The binder covers a surface of the target made of its N-terminal stretch, the loops and strand that follow, and a short lysine-bearing helix near its C-terminus. The target is a ferrous iron transporter FeoA-like domain-containing protein from Bacillota, and the sequence shown may be one domain of it. The binder is an antibody Fv, with VH and VL each numbered sequentially. All structures and binding outcomes here come from computation, not measurement.

Target sequence: MLSLVMAPLNVNYKILRIKSLGDSNVTESHLASLGFVKDAAIKVVNENDGNLIVSIKDSRVAIGKDIAKKY

Starting design: VH: EVQLEQSGAELMKPGASVKISCKATGYTSSYDLMEWIKQRPGHSLEWIGEIDTSDGDTYYNEKVKGKVTFTADASSNTAYMQLSSLTSEDSAVYYCARAGKYNVYWGQGTTLTVSS VL: DIELTQSPATLSVTPGDSVSLSCRASQSVEVPLHWYQQKSHESPRLLIKYASTRASGIPSRFSGSGSGTDFTLSINSVETEDFGVYFCQQNWSETVTFGGGTKLDIK

Structure prediction before any mutation:
Amino acid sequence: MLSLVMAPLNVNYKILRIKSLGDSNVTESHLASLGFVKDAAIKVVNENDGNLIVSIKDSRVAIGKDIAKKY
Amino acid sequence: EVQLEQSGAELMKPGASVKISCKATGYTSSYDLMEWIKQRPGHSLEWIGEIDTSDGDTYYNEKVKGKVTFTADASSNTAYMQLSSLTSEDSAVYYCARAGKYNVYWGQGTTLTVSS
Amino acid sequence: DIELTQSPATLSVTPGDSVSLSCRASQSVEVPLHWYQQKSHESPRLLIKYASTRASGIPSRFSGSGSGTDFTLSINSVETEDFGVYFCQQNWSETVTFGGGTKLDIK
């Protein structure tokens, strides 16, 4: 109900589902290789106009706003 | 900023189907999910599910499997919830809701009465 | 499903009193625990998101605390406009659930 873009900074969330992002699996595989998988713990470290920097497994990942709003 | 306007009250007979609409206006959306919530008189809120209005993906509470169908029409910014095989247990106020960056926006509610 | 148990079911107070409303989860929900207010014949209104962050436009007399399984909504110096029903809601799981509510009545 409330999404990742609404979340306060540096608060633990859980990825509830993985969206299919199109016909190509390159973006999905890349995110998964960085730890962006169902039930993974995630924190929003920075936000700018819907674009996020998140912390996953002590790595920081940039997520564009078109992807971020799906989660 | 965001306003959700729901269709009017419905009086229905058991066994019928009904379709409730929720039109979104006055917003620049950064969030695609529309929520549907049921509230029977004197009861708590029950989450029915959600629809991603950008691609039509739907997610239902398992308890409503086979009862409810969500659809959306992007050209009119309108989401729909259809209830089938109505019984008196379906009599409730139904809300649509949408999260924005700073708040959750709710429709005014649609009262459904199922009586023989 | 994650069950949320709210207590007390009803709380009768005089304006100016300070109160605490409890929400307990059947399993850990970490931080995605939210609070709503619903006045008679109105839609719910978000008060507190993510346990402790006030939603836009919510007076500072409302505050939230807790994590895991034990959460509290506090109202410092209740005003007459605060009477109504208060619900907690979790989104730690894919299936959203709400508590049964606490009715805040005038004494």

Each variant carries one mutation and is compared with the parent, meaning the best design up to that point.

VL V31T changes a CDR-L1 valine that rests against target V11. The predicted binding is essentially unchanged, and the parent stays. Threonine keeps the V11 contact and adds a hydrogen bond to the backbone of target N12. Other contacts shift: VL Q89 meets target M1, for example, while VL N91 lets go of M1 and VL E94 loses its salt bridge to target R17. The gains and losses may simply cancel.

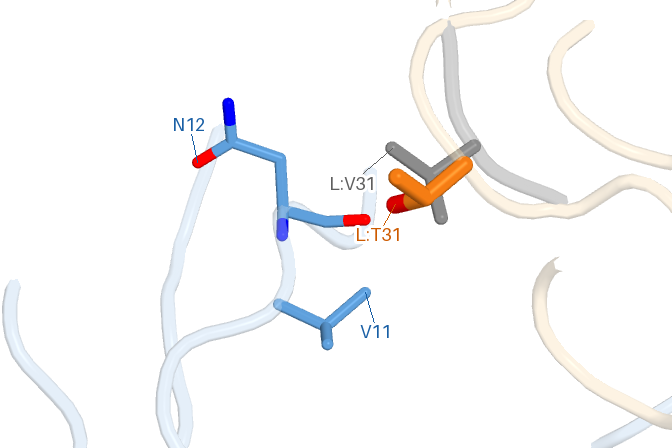
VL V31T beside target V11 and N12, with the old side chain in gray, the new one in orange and the target's residues in blue. Each close-up shows one of several predicted models, with close polar atoms joined by dashes; the text counts only contacts that most of the models share.

VH G100D puts an acid in place of a CDR-H3 glycine that only grazes target M6. What it produces is weaker predicted binding, and it is dropped. The complex cannot be modelled with confidence, so there are no new contacts to read. Glycine needs little room and permits unusual backbone angles, and the loop may depend on either property.

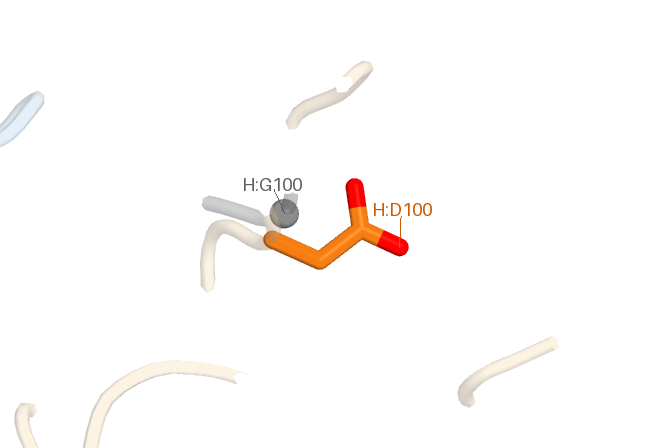
VH G100D, with no target residue close enough to be drawn.

VH N103D adds a negative charge at another CDR-H3 position on the fringe of target M6. It likely leaves complex formation unaffected, and the parent is retained. The aspartate is just as marginal to M6, while elsewhere VH Y31 picks up target V5. With no charged partner on the target, the new acid seems to have little to offer.

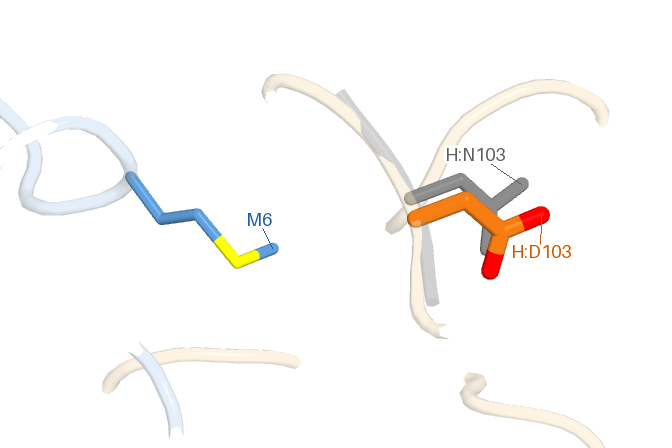
VH N103D near target M6.

VH D57E lengthens a CDR-H2 acid that forms a salt bridge with target K19. In this variant, the bond with the target is predicted to be about as strong as in the parent, which stays. Glutamate keeps the bridge, presumably because a flexible lysine can accommodate the extra methylene. Elsewhere, VL E30 gains a hydrogen bond to target N12, and VH D32 stops packing against target K69.

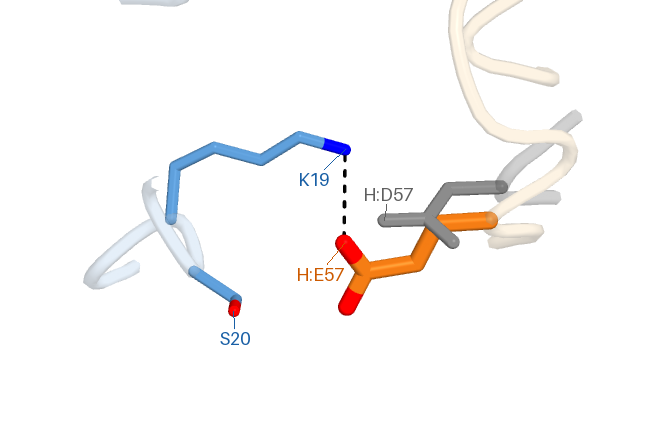
VH D57E with target K19 and S20.

VH D32N removes the charge from a CDR-H1 aspartate that lies against target K69 and forms salt bridges with K69 and K70. Predicted binding is weakened relative to the parent, and the mutation is discarded. No reliable binding geometry emerges. Asparagine is nearly the same size and can still hydrogen-bond, which points to the negative charge as what these helix lysines need.

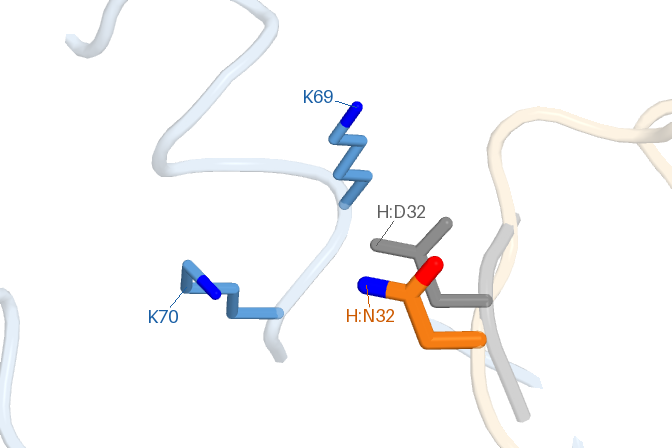
VH D32N facing target K69 and K70.

VH S54R replaces a small CDR-H2 serine that hydrogen-bonds to target K70. The result is weaker predicted binding, so serine stays. The model leaves the variant's placement on the target uncertain. Arginine would bring bulk and positive charge next to a lysine, and either could disturb the way the nearby binder acids hold it.

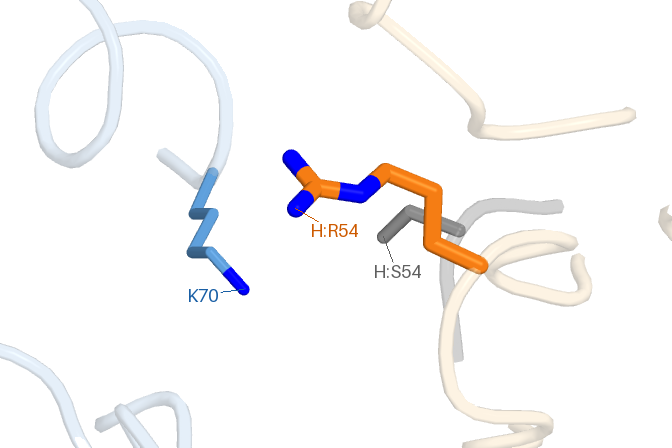
VH S54R next to target K70.

VH S30N alters a CDR-H1 serine that just brushes target V5 and K69. It likely makes little difference to complex formation and is not carried forward. Asparagine remains at the edge of K69 and no longer reaches V5. This position appears too peripheral for an exchange of small polar residues to matter.

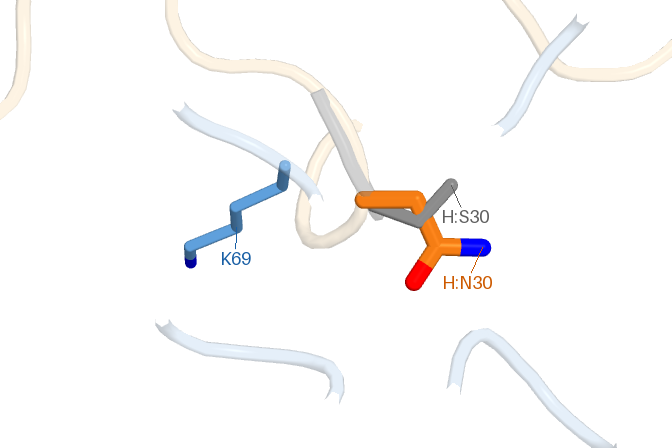
VH S30N near target K69.

VL E94V swaps out a CDR-L3 glutamate that packs against target L16 and forms salt bridges with R17 and K38. The variant's modelled hold on the target is weaker than the parent's, and it is set aside. Its docked structure is not dependable. Valine might suit a leucine neighbour, but it is shorter and cannot pair with either basic residue, which probably costs more than any hydrophobic contact returns.

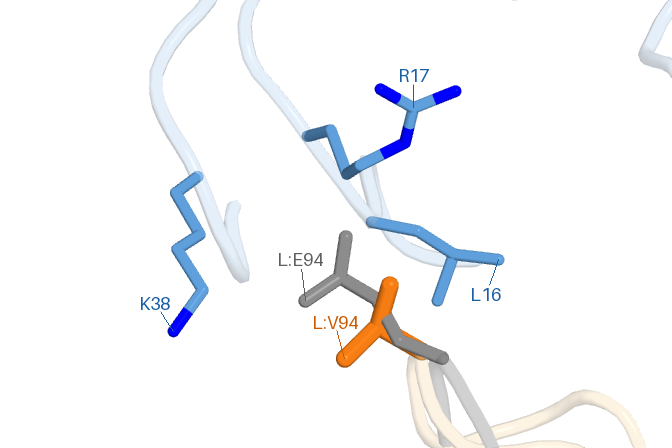
VL E94V with target L16, R17 and K38.

VL Y50D changes a CDR-L2 tyrosine that lies across target L2, A7, P8 and Y13 and hydrogen-bonds to the backbone of S3. Binding is predicted to weaken, so the parent is kept. The prediction settles on no trustworthy arrangement. A short, charged side chain is likely a poor substitute for a broad ring on this largely nonpolar patch, even though acids suit other parts of the target.

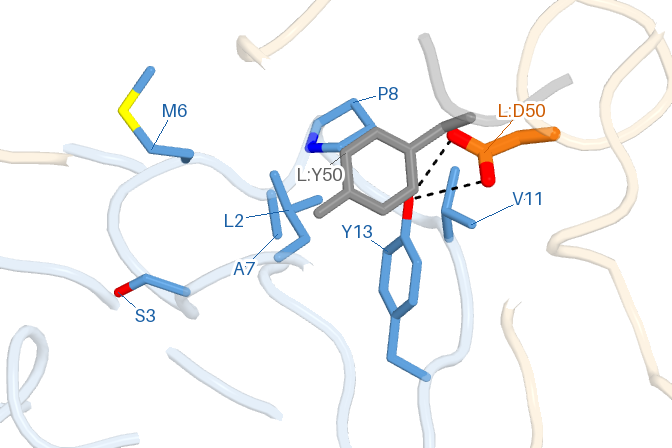
VL Y50D among target L2, S3, M6, A7, P8, V11 and Y13.

VH G100Y returns to the CDR-H3 glycine at the margin of target M6, this time with an aromatic ring. It yields weaker predicted binding and is not kept. The structure of the complex is again uncertain. Since an acid and an aromatic both fare poorly, limited room or loop conformation is a likelier cause than charge alone, though the contacts do not settle it.

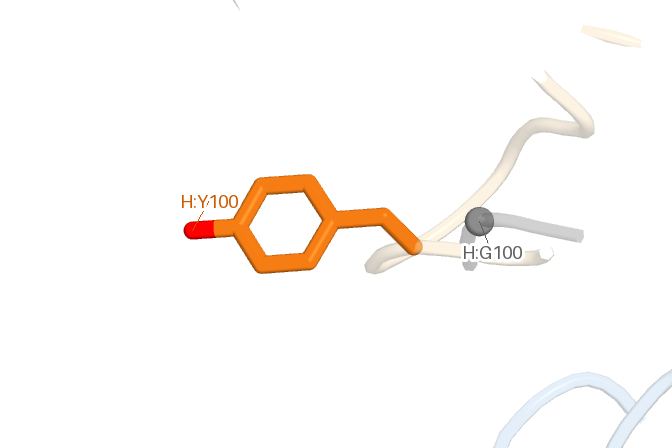
VH G100Y, with no target residue within drawing range.

VH D52A truncates a CDR-H2 aspartate that forms salt bridges with both target K19 and K70. It likely disfavors complex formation, and the parent stands. No convincing bound model results. Alanine cannot pair with either lysine, so the binder presumably loses a link between the target's loop and its C-terminal helix.

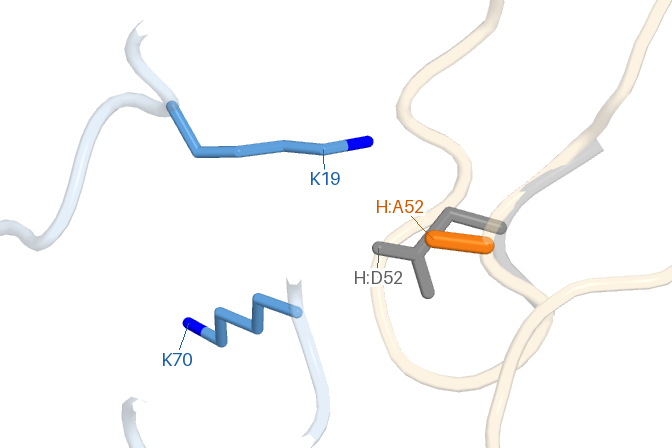
VH D52A with target K19 and K70.

VL N91R replaces a CDR-L3 asparagine that packs against target M1 and hydrogen-bonds to the backbone of M1 and L2. In this variant, the bond with the target is expected to be weaker than in the parent, and asparagine is retained. The binding mode is unresolved. The target's N-terminus tucks in between VH and VL, where a long, positively charged arginine probably fits less well than a compact amide.

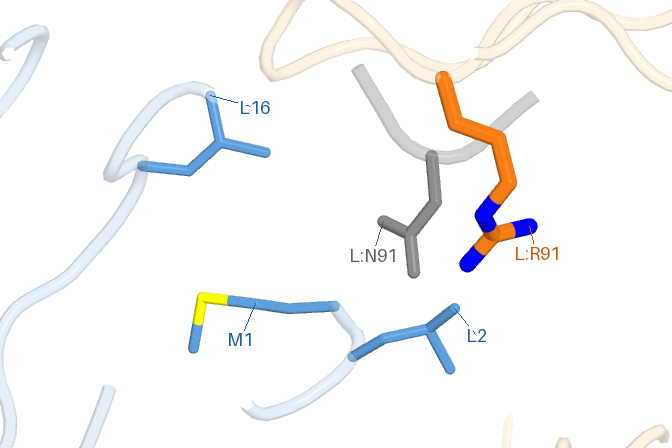
VL N91R with target M1, L2 and L16.

VH D52E revisits the aspartate between target K19 and K70, keeping the charge and adding a methylene. Predicted binding is weakened relative to the parent, which again stays. This complex also lacks a reliable model. Together with D52A, the result suggests that the position needs an acid of the right length. VH position 57 accepts the same swap, perhaps because it pairs only with K19, whereas position 52 must reach K70 as well.

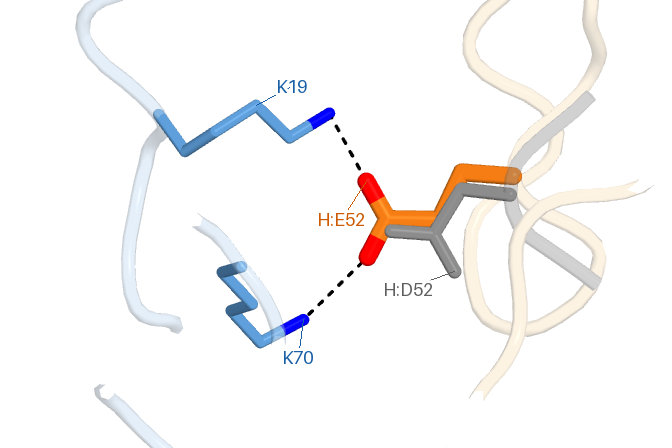
VH D52E with target K19 and K70.

VH L33Y puts an aromatic ring in place of a CDR-H1 leucine that scarcely reaches target R17. What it produces is much tighter predicted binding, and the variant becomes the parent. The tyrosine packs against target K70. Beside it, VH D32 gains a backbone-to-backbone hydrogen bond with target K69, and VH Y31 now packs against target M1 and Y71. Meanwhile, VL Y50 gives up its contacts with target L2, S3 and Y13. A ring is a good partner for the long hydrocarbon stem of a lysine, and this one probably helps seat CDR-H1 against the target's C-terminus, more than repaying the losses in VL.

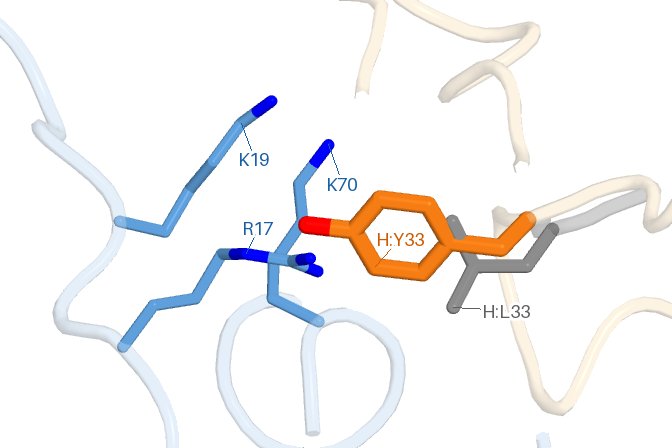
VH L33Y with target R17, K19 and K70.

VH N103D is now made on the parent carrying VH Y33, where the asparagine still only skims target M6. It likely leaves complex formation about as it was, and it is not adopted. The aspartate makes the same glancing contact. Similar results in both backgrounds suggest that this position is indifferent to the choice between amide and acid.

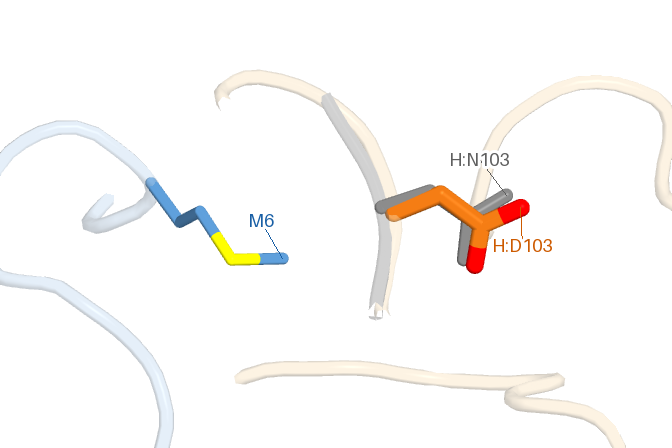
VH N103D near target M6, in the design carrying VH Y33.

VL E30D shortens a CDR-L1 glutamate that, in the current parent, hydrogen-bonds to target N12. In this variant, the bond with the target is predicted to be stronger than in the parent, and the mutation is carried forward. Aspartate makes the same hydrogen bond, so the contacts do not explain the gain. One possibility is that the shorter side chain gives up less freedom of motion on binding.

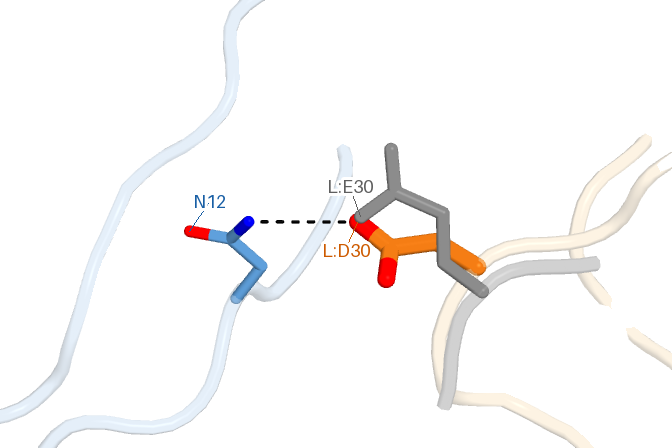
VL E30D beside target N12.

The best design overall combines VH L33Y and VL E30D. Its predicted binding is far better than that of the starting design, and its interface is modelled with confidence.

Final design: VH: EVQLEQSGAELMKPGASVKISCKATGYTSSYDYMEWIKQRPGHSLEWIGEIDTSDGDTYYNEKVKGKVTFTADASSNTAYMQLSSLTSEDSAVYYCARAGKYNVYWGQGTTLTVSS VL: DIELTQSPATLSVTPGDSVSLSCRASQSVDVPLHWYQQKSHESPRLLIKYASTRASGIPSRFSGSGSGTDFTLSINSVETEDFGVYFCQQNWSETVTFGGGTKLDIK

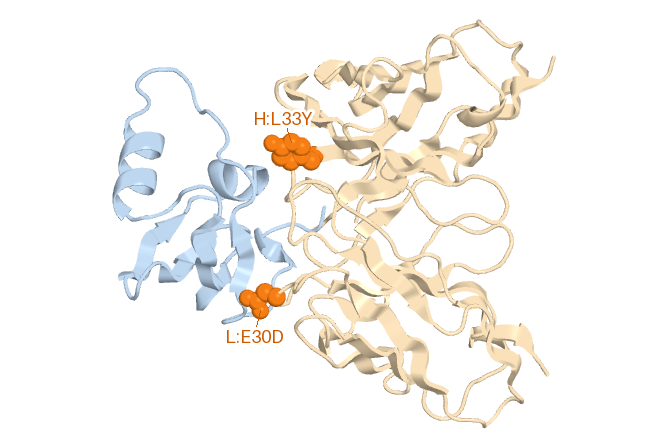
The whole final complex, with the target in pale blue, the binder in pale orange and the side chains that differ from the start as orange spheres.

The predictions favor a binder that meets the target's basic residues with well-placed acids. Target K69 and K70 call for a negative charge at VH D32, and K19 and K70 specifically for aspartate at VH D52. VH D55 and D57 also pair with K19, and position 57 accepts either acid. VH E50 and VL E94 face target R17, and glutamate is favored over valine at the latter. The largest predicted gain comes from an aromatic ring, VH Y33, laid against K70, with the small polar VH S54 nearby.

The target's N-terminal stretch is best served, in these models, by nonpolar packing and compact hydrogen-bonding groups. VH Y31 covers target M1, S3 and Y71, VL Y50 covers A7, P8 and V11, and VL N91 holds the M1 backbone. Opposite target N12, aspartate is preferred to glutamate at VL position 30. The conservative swaps tried at VH 30, VH 103 and VL 31 make little predicted difference. The predictions argue against neutralizing the acids at VH 32, VH 52 or VL 94, lengthening VH D52, placing arginine at VH 54 or VL 91, trading VL Y50 for an acid, or adding a charged or bulky side chain at VH G100.